# Swaps in a minibinder against an Actinomycetes VOC domain-containing protein

The target was a VOC domain-containing protein from Actinomycetes.

Target sequence: MTVHARLTTITIDCAAPKVLAQFYRDLTGWEITHSDADSAGVGDGPIQLAFQRIDGYESLRWPEDRAHAHLDLAVADVDAATERLLSLGATKPPFQPGQEEWTVLLDPEGHPFCIAKA

Starting binder sequence: MSRRELMRELRRFARRKRREILESGASQEEMQIMNERYVAEARERFPGATESEVRRAFTMAFLLEDSPDDR

Here is the predicted structure of the unmutated complex.
């Protein structure tokens, strides 16, 4: 028997929830769902990304450290999206195992995520 | 080799090469050179896999935790 759970929120640990919510708002076009010192989020109605502040949060060092989970996002133009995301505070590691097929970027707190052409 | 087996072996290969790259102490630029050689090896070793599939396997190898089966 299937439980039929509905995914509503993915929560990401961080140091600065408002910074990440603004970053992912600009990445996705989703709306801010809430914003305060301990938590912030963006959502498209059914799904929310939430950013929970953790005291003493330590960024990952990719590729030496690996995430337990990461976001994969489709974009219309990988080069244009990358340029824009760098201006918004992302970092592009020099190491790119997928090259243009799958580009790894780091958000402002070092969380790795992938973008690929839709 | 079945499609499922092909993809399993490709992913295992990529994870082993990821470990070799990380253990080498290479800079990220040197890691890229090593990775491109290993991608080329994978394309020869697994000709049933597309370039996109090989590239994804190597990307995921650097995003996922180590598997106990990687050697």
């Amino acid at each position: 028997m299937t439980v039929h759970a509905r995914l509503t929120t993915i929560t990401i640990d961080c140091a600065a929830p408002k910074v990440l919510a603004q970053f992912y708002r600009d990445l996705t076009g989703w709306e801010i769902t809430h914003s305060d010192a301990d938590s912030a989020g963006v959502g498209d109605g059914p799904i929310q990304l939430a950013f929970q502040r953790i005291d003493g949060y330590e960024s990952l060092r990719w590729p030496e450290d690996r995430a337990h989970a990461h976001l994969d996002l489709a974009v219309a133009d990988v080069d244009a999206a990358t340029e824009r995301l760098l201006s918004l505070g992302a970092t592009k590691p020099p190491f790119q195992p997928g090259q243009e097929e799958w580009t790894v970027l780091l958000d402002p707190e070092g969380h790795p995520f992938c973008i690929a052409k839709a | 080799m079945s499609r499922r087996e092909l993809m399993r072996e490709l992913r295992r290969f990529a994870r082993r090469k990821r470990r070799e790259i990380l253990e080498s102490g290479a800079s990220q630029e040197e890691m890229q050179i090593m990775n491109e050689r290993y991608v080329a090896e994978a394309r020869e070793r697994f000709p049933g896999a597309t370039e996109s599939e090989v590239r994804r396997a190597f990307t995921m190898a650097f995003l996922l935790e180590d598997s106990p089966d990687d050697r």

All structures and outcomes were computed rather than measured, with each effect inferred by comparing predicted interfaces.

## Arg56Met

Arg56Met, in binder helix 3, was predicted to make little difference relative to the parent (the best design so far, here the starting sequence). Neither version could be placed reliably on the target, so no contacts were available to interpret the loss of charge. The swap was not kept.

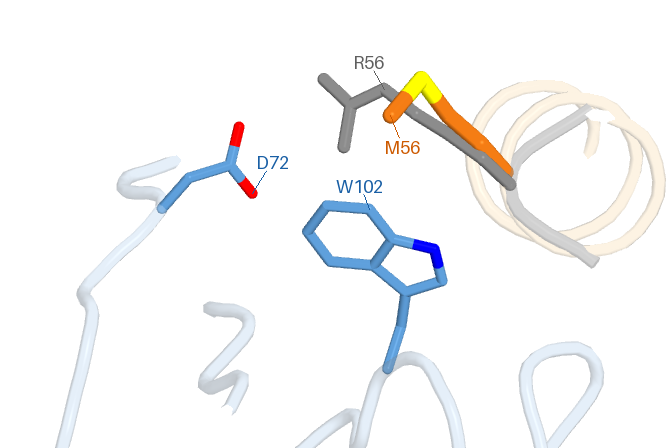
Arg56Met, with the old side chain in gray, the new one in orange and target Asp72 and Trp102 in blue. The close-ups each come from a single predicted structure, whose polar contacts are dashed; the description keeps to bonds found in a majority of the models.

## Gln28Ser, Met31Ala and Asn35Phe

With Gln28Ser, Met31Ala and Asn35Phe in helix 2, computed binding went down. Two side chains became shorter and an amide became an aromatic ring, but mutant and parent both lacked a well-defined binding mode, leaving the loss unexplained. The starting sequence remained the parent.

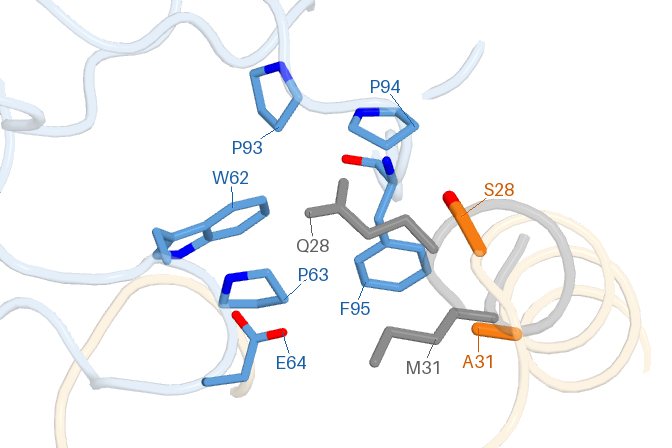
Gln28Ser and Met31Ala, with target Trp62 to Glu64 and Pro93 to Phe95.

## Leu22His, Gln28Tyr and Phe62Gln

The mutant carrying Leu22His, Gln28Tyr and Phe62Gln, one swap in each helix, was expected to be a weaker binder and was set aside. Two hydrophobic side chains became polar and a glutamine became aromatic. Its placement was again too uncertain for contacts to account for the result.

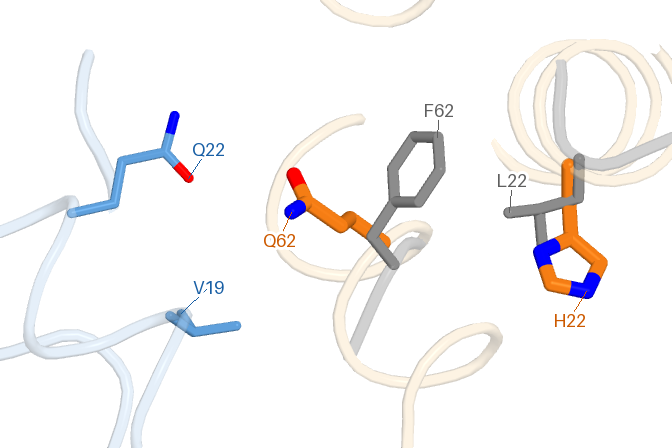
Phe62Gln and Leu22His, with the old binder laid onto the new pose and target Val19 and Gln22 drawn.

## Thr59Leu

Thr59Leu, in helix 3, was predicted to be advantageous. The binder now adopted a credible pose, in which Leu59 rested against target Trp102 and Cys114. Leucine offers more nonpolar surface than threonine and is better suited to a helix, and either property may have helped seat it on this hydrophobic patch. This mutant became the parent.

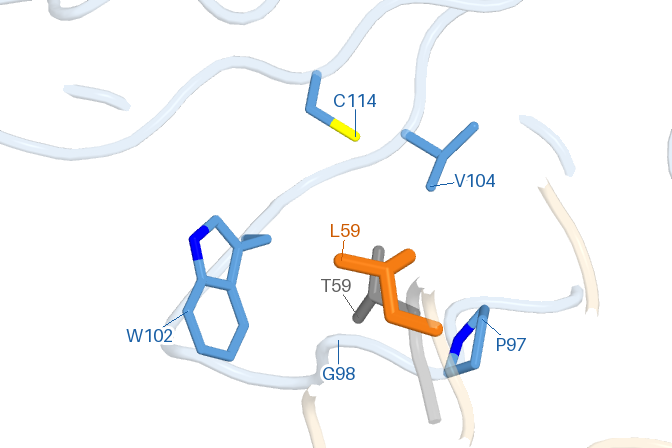
Thr59Leu, with target Pro97, Gly98, Trp102, Val104 and Cys114.

## Glu65Phe

Glu65Phe, in the loop after helix 3, left computed binding about level. Phenylalanine lay against target His68 as glutamate had, while binder Leu59 lost contact with target Cys114. An aromatic ring apparently offered no net benefit here, and the parent kept Glu65.

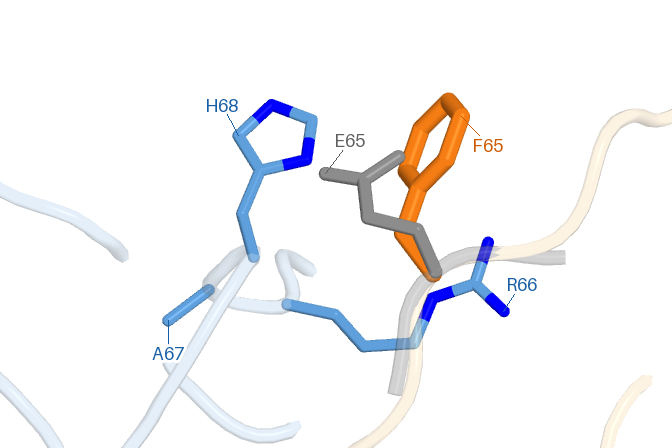
Glu65Phe, with target Arg66, Ala67 and His68.

## Glu36Gln, Leu63Gln and Leu64Phe

Combining Glu36Gln in helix 2, Leu63Gln in helix 3 and Leu64Phe in the loop gave a large predicted loss. In the parent, Glu36 had hydrogen-bonded to target Gln99, Leu63 had nestled against target Trp62, His70 and Pro112, and the Leu64 backbone had bonded to target Arg66. The mutant could no longer be placed reliably and was discarded. A polar amide at position 63 plausibly suited the surrounding rings poorly, although that swap was not tested alone.

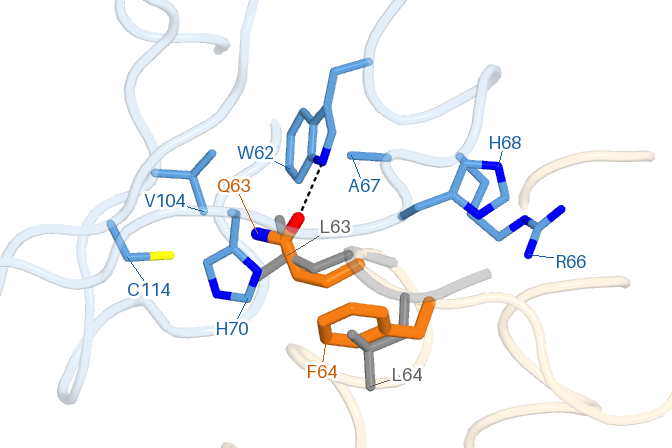
Leu63Gln and Leu64Phe, with target residues including Trp62, Arg66 and His70.

## Arg18Phe, Leu22Tyr and Gln32Ser

Arg18Phe and Leu22Tyr in helix 1, together with Gln32Ser in helix 2, were predicted to be strongly damaging. Binder Arg18 had lain against target Arg66 despite their shared charge, and Leu22 had only grazed target Pro63 and Glu64. Binder Gln32 had contacted target Phe95 and Gln96, hydrogen-bonding to the latter's backbone. The defined pose disappeared, perhaps because of the new rings, the shorter serine or both, and no swap was retained.

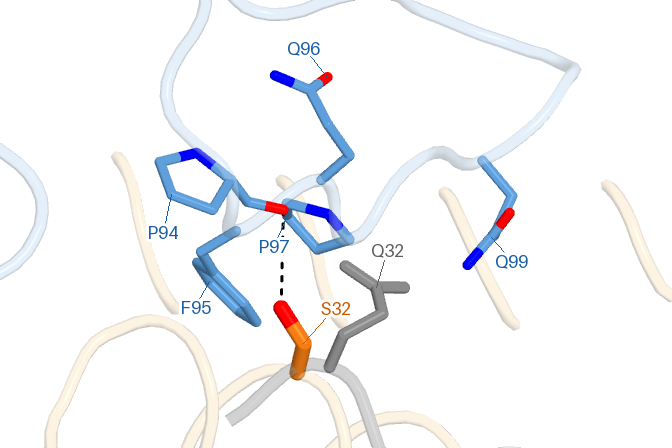
Gln32Ser, with target Pro94 to Pro97 and Gln99.

## Phe62Asp

Phe62Asp, in helix 3, sent computed binding sharply down. Phenylalanine had packed among target Trp62, Pro63 and Phe95, with its backbone hydrogen-bonded to that tryptophan, whereas the mutant had no dependable pose. This single swap suggested that the site needed a large nonpolar group and could not readily bury a carboxylate. The parent kept Phe62.

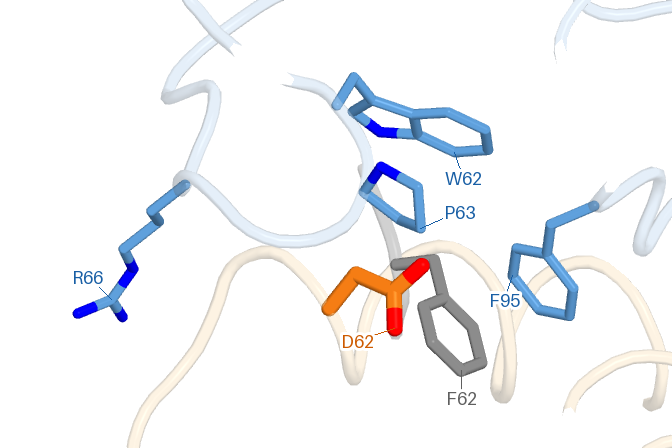
Phe62Asp, with target Trp62, Pro63, Arg66 and Phe95.

## Leu63Met

The Leu63Met mutant, altered at the end of helix 3, was expected to be a stronger binder. Methionine preserved the contacts with target Trp62, His70 and Pro112 and also reached Val104 and Cys114. Nearby, binder Leu59 gained contact with target Gly98, and binder Phe62 with target Pro97. The longer, unbranched side chain probably fitted the pocket better while keeping it nonpolar. Met63 was carried forward.

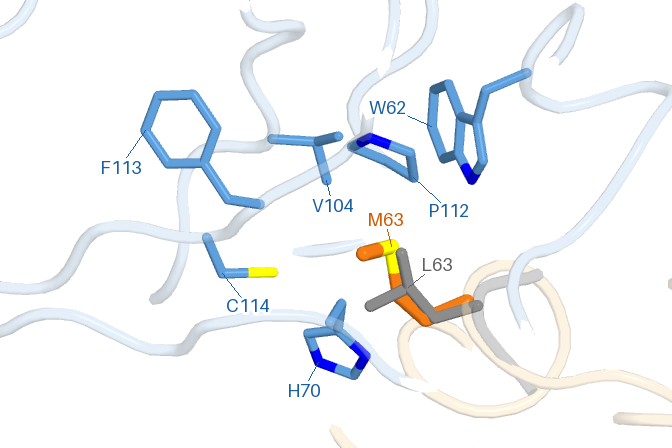
Leu63Met, with target Trp62, His70, Val104 and Pro112 to Cys114.

## Leu64Gln

The loop swap Leu64Gln was predicted to be tolerated, without a gain. Both residues hydrogen-bonded to target Arg66 through their backbone, which may explain why the side chain mattered little. Binder Leu59 lost contact with target Gly98, and binder Glu65 lost a hydrogen bond to target His68. The parent stayed unchanged.

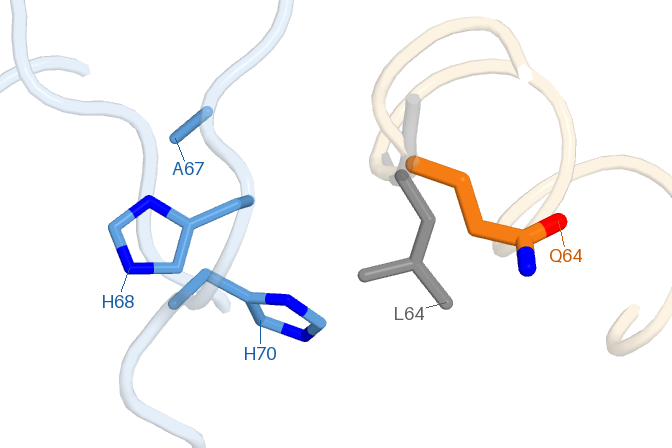
Leu64Gln, with target Ala67, His68 and His70.

## Met60Glu, Met63Leu and Glu65Pro

Met60Glu and Met63Leu in helix 3, with Glu65Pro in the loop, produced a predicted loss. Glu60 gave up methionine's contact with target His70 and found no stable partner, while Leu63 fell short of target Val104 and Cys114. Pro65 merely brushed target Arg66 to His68, where glutamate had hydrogen-bonded to the histidine, and binder Leu59 lost target Gly98. Reversing the favorable swap at position 63 probably contributed, but the other effects could not be separated. The mutant was dropped.

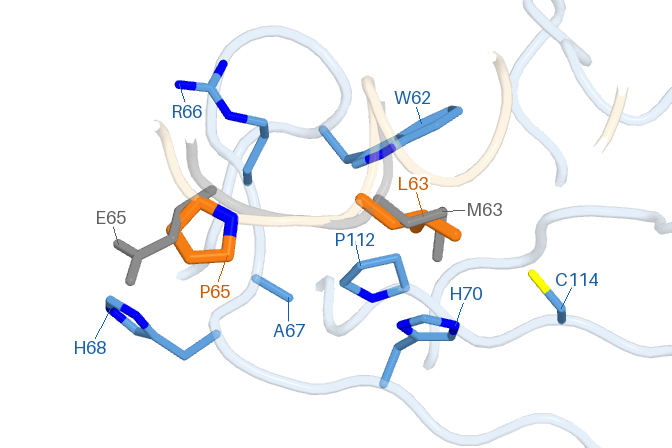
Met63Leu and Glu65Pro, with target residues including Trp62, His68, His70 and Cys114.

## Arg55Val, Leu64Gln and Glu65Ala

With Arg55Val in helix 3 and Leu64Gln and Glu65Ala in the loop, computed binding went up. Arg55 had only skimmed the target, whereas the compact Val55 settled against target Gly98, Gln99 and Trp102. Ala65 still touched target His68 and exchanged the hydrogen bond to it for a backbone-to-backbone bond with target Ala67. Gln64 kept the backbone bond to target Arg66, and binder Leu59 gained target Pro97.

Because Leu64Gln alone had been neutral, closer packing at position 55 or backbone pairing at position 65 seemed the likelier cause. All three swaps entered the parent.

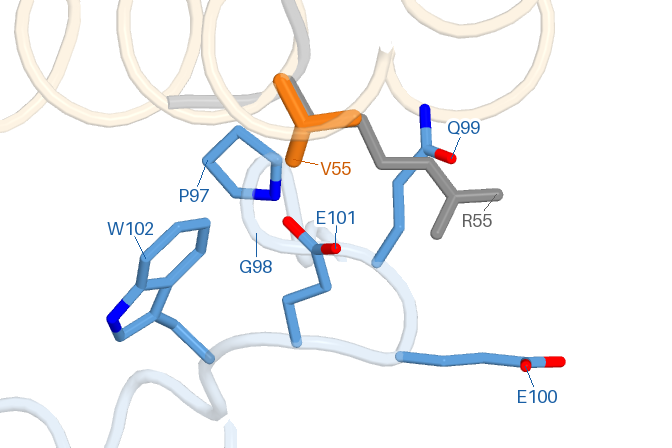
Arg55Val, with target Pro97 to Trp102.

## Gln32Leu, Ser52Thr and Met60Glu

Gln32Leu in helix 2, joined by Ser52Thr and Met60Glu in helix 3, gave a predicted gain. Thr52 retained serine's hydrogen bond to target Glu101 and added packing against Glu101 and Trp102, plausibly through its extra methyl group.

The other contacts did not explain the gain. Leu32 still touched target Gln96 but lost the hydrogen bond to it and the contact with Phe95. Glu60 traded packing on target His70 for a place near the like-charged Asp72, and binder Met63 lost target Val104 and Cys114. No swap could be credited individually, and all three were carried forward.

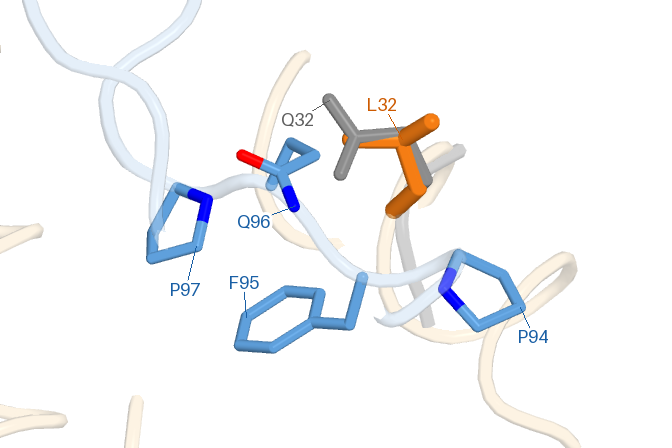
Gln32Leu, with target Pro94 to Pro97.

## Leu32Gln

The reversion Leu32Gln was predicted to be neutral. Glutamine recovered its contact with target Phe95 and its bond to the Gln96 backbone, and binder Gln28 bonded to the backbone of target Trp62. Meanwhile, binder Arg18 and Met31 lost packing on target Arg66 and Pro63, respectively, and binder Arg56 lost its salt bridge to target Asp72. The preceding gain therefore probably came from Thr52, Glu60 or both. The parent kept Leu32.

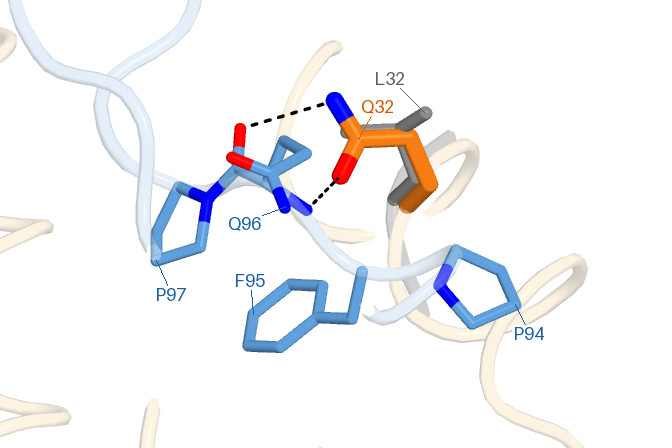
Leu32Gln, with target Pro94 to Pro97.

## Val55Arg, Glu60Tyr and Gln64Leu

The mutant with Val55Arg and Glu60Tyr in helix 3 and Gln64Leu in the loop was expected to be a much weaker binder. Arg55 bonded to the backbone of target Pro97 and lay along Gln99 and Glu101, abandoning valine's contacts with Gly98 and Trp102. Tyr60 met target His70 in place of the like-charge pairing with Asp72, and Leu64 kept the backbone bond to target Arg66.

Binder Leu22, Thr52 and Arg56 lost their respective contacts with target Pro63, Trp102 and Asp72, although binder Glu36 engaged target Gln99 and binder Phe62 packed against target Trp62. Poorer coverage of target Trp102 was one possible cause of the loss. None of the swaps was kept.

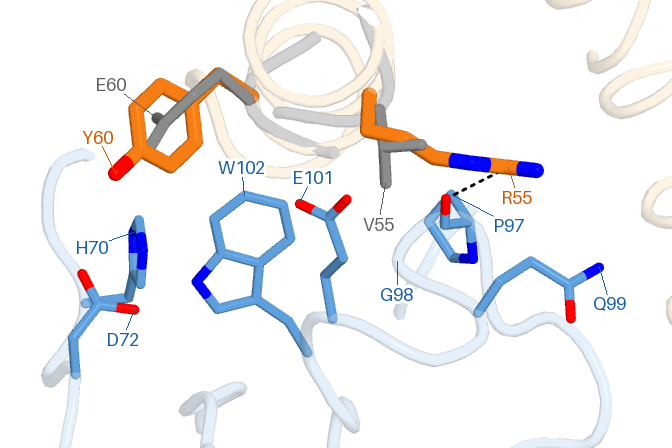
Val55Arg and Glu60Tyr, with target residues including His70, Asp72, Pro97 and Trp102.

## Leu22Met

Leu22Met, in helix 1, hardly moved computed binding. The side chain shifted from target Pro63 to Glu64, the backbone of binder Ala61 bonded to target Arg66, and binder Met63 regained target Val104. The site appeared to accept either aliphatic residue, and Leu22 stayed.

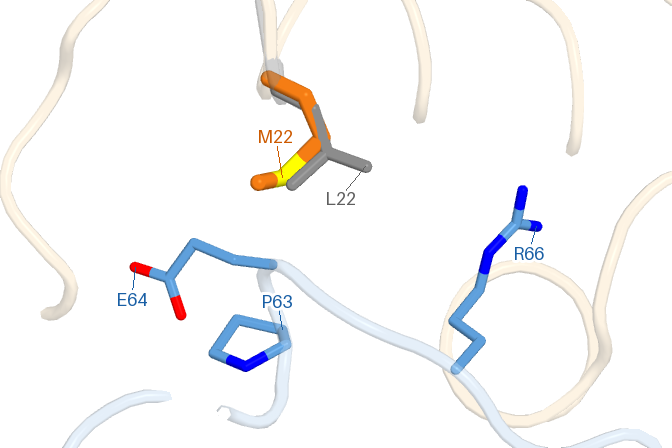
Leu22Met, with target Pro63, Glu64 and Arg66.

## Met31Thr, Leu32Thr and Thr52Lys

Met31Thr and Leu32Thr in helix 2, plus Thr52Lys in helix 3, were predicted to be highly damaging. Thr31 kept target Phe95 but lost Pro63, and Thr32 made only glancing contact with target Pro94 to Gln96. Lys52 still lay against target Glu101 and Trp102 but lacked the hydrogen bond and formed no salt bridge.

Binder Leu59 and Phe62 also lost target Gly98 and Pro97, respectively, while binder Met63 gained target Val104 and binder Glu60 left target Asp72. Thinner packing, two β-branched residues in a helix and the missing bond could each have contributed. The parent was retained.

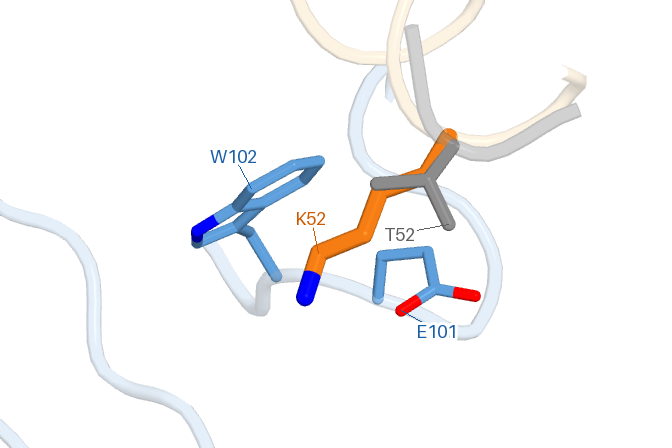
Thr52Lys, with target Glu101 and Trp102.

## Asn35Leu

Asn35Leu, in helix 2, lowered computed binding and was not adopted. Leucine kept asparagine's contact with target Phe95 and added Pro97, but binder Met31 lost target Pro63 and binder Glu60 moved away from target Asp72. The bulkier side chain may have shifted the helix, though the contacts offered no clear explanation.

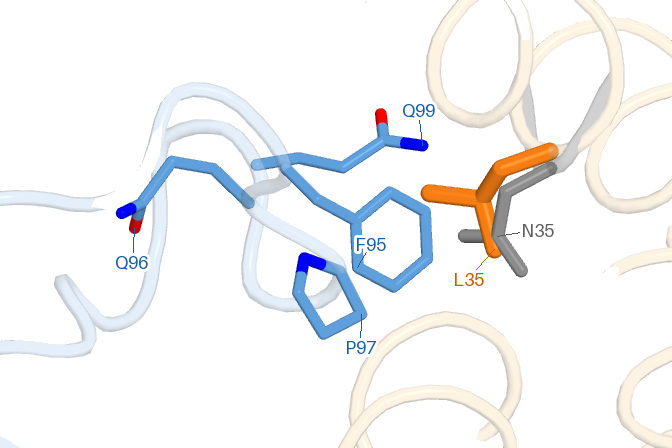
Asn35Leu, with target Phe95, Gln96, Pro97 and Gln99.

## The resulting design

The best design overall was the mutant that introduced Gln32Leu, Ser52Thr and Met60Glu, having inherited Arg55Val, Thr59Leu, Leu63Met, Leu64Gln and Glu65Ala. It had a confidently modelled interface and was expected to be a far stronger binder than the starting design.

Final binder sequence: MSRRELMRELRRFARRKRREILESGASQEEMLIMNERYVAEARERFPGATETEVVRAFLEAFMQADSPDDR

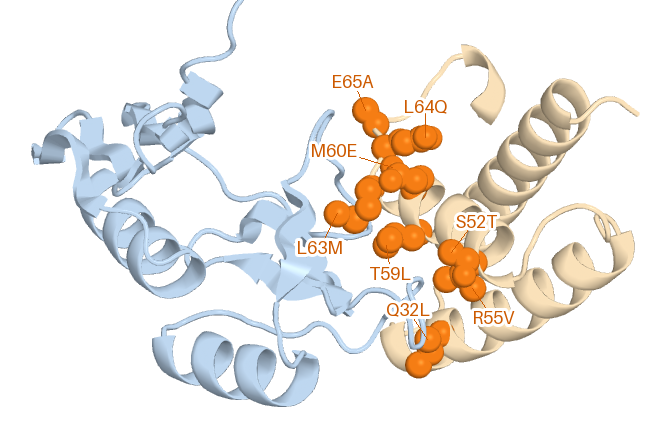
The whole final complex, with the target in pale blue, the binder in pale orange and side chains that differ from the start as orange spheres.

## What the predictions favored

The predictions favored a nonpolar face on binder helix 3. Leu59 covered target Gly98, Trp102 and Cys114, the aromatic Phe62 met target Phe95 and Pro97, and the flexible Met63 fitted against target Trp62, His70 and Pro112. Single swaps supported each of these choices. Less direct evidence, from combined swaps, favored a compact valine at position 55 and a hydrogen-bonding threonine at position 52, both against target Trp102.

Around this core, binder Gln28, Met31 and Asn35 contacted target Phe95, and loop positions 64 and 65 offered their backbones to target Arg66 and Ala67. Binder Arg56 and Asp66 formed salt bridges with target Asp72 and Arg66, respectively, though their value was not established. Binder positions 32 and 64 accepted leucine or glutamine, and position 22 accepted leucine or methionine.

In the binder, the predictions argued against aspartate at position 62 and leucine at position 35. They also disfavored combinations containing glutamine at 62 or 63, long basic side chains at 52 or 55, or shortened ones at 31 or 32. Added contacts alone did not reliably raise computed binding, and the best-supported gains came from fitting nonpolar side chains to the target surface between Trp62 and Trp102.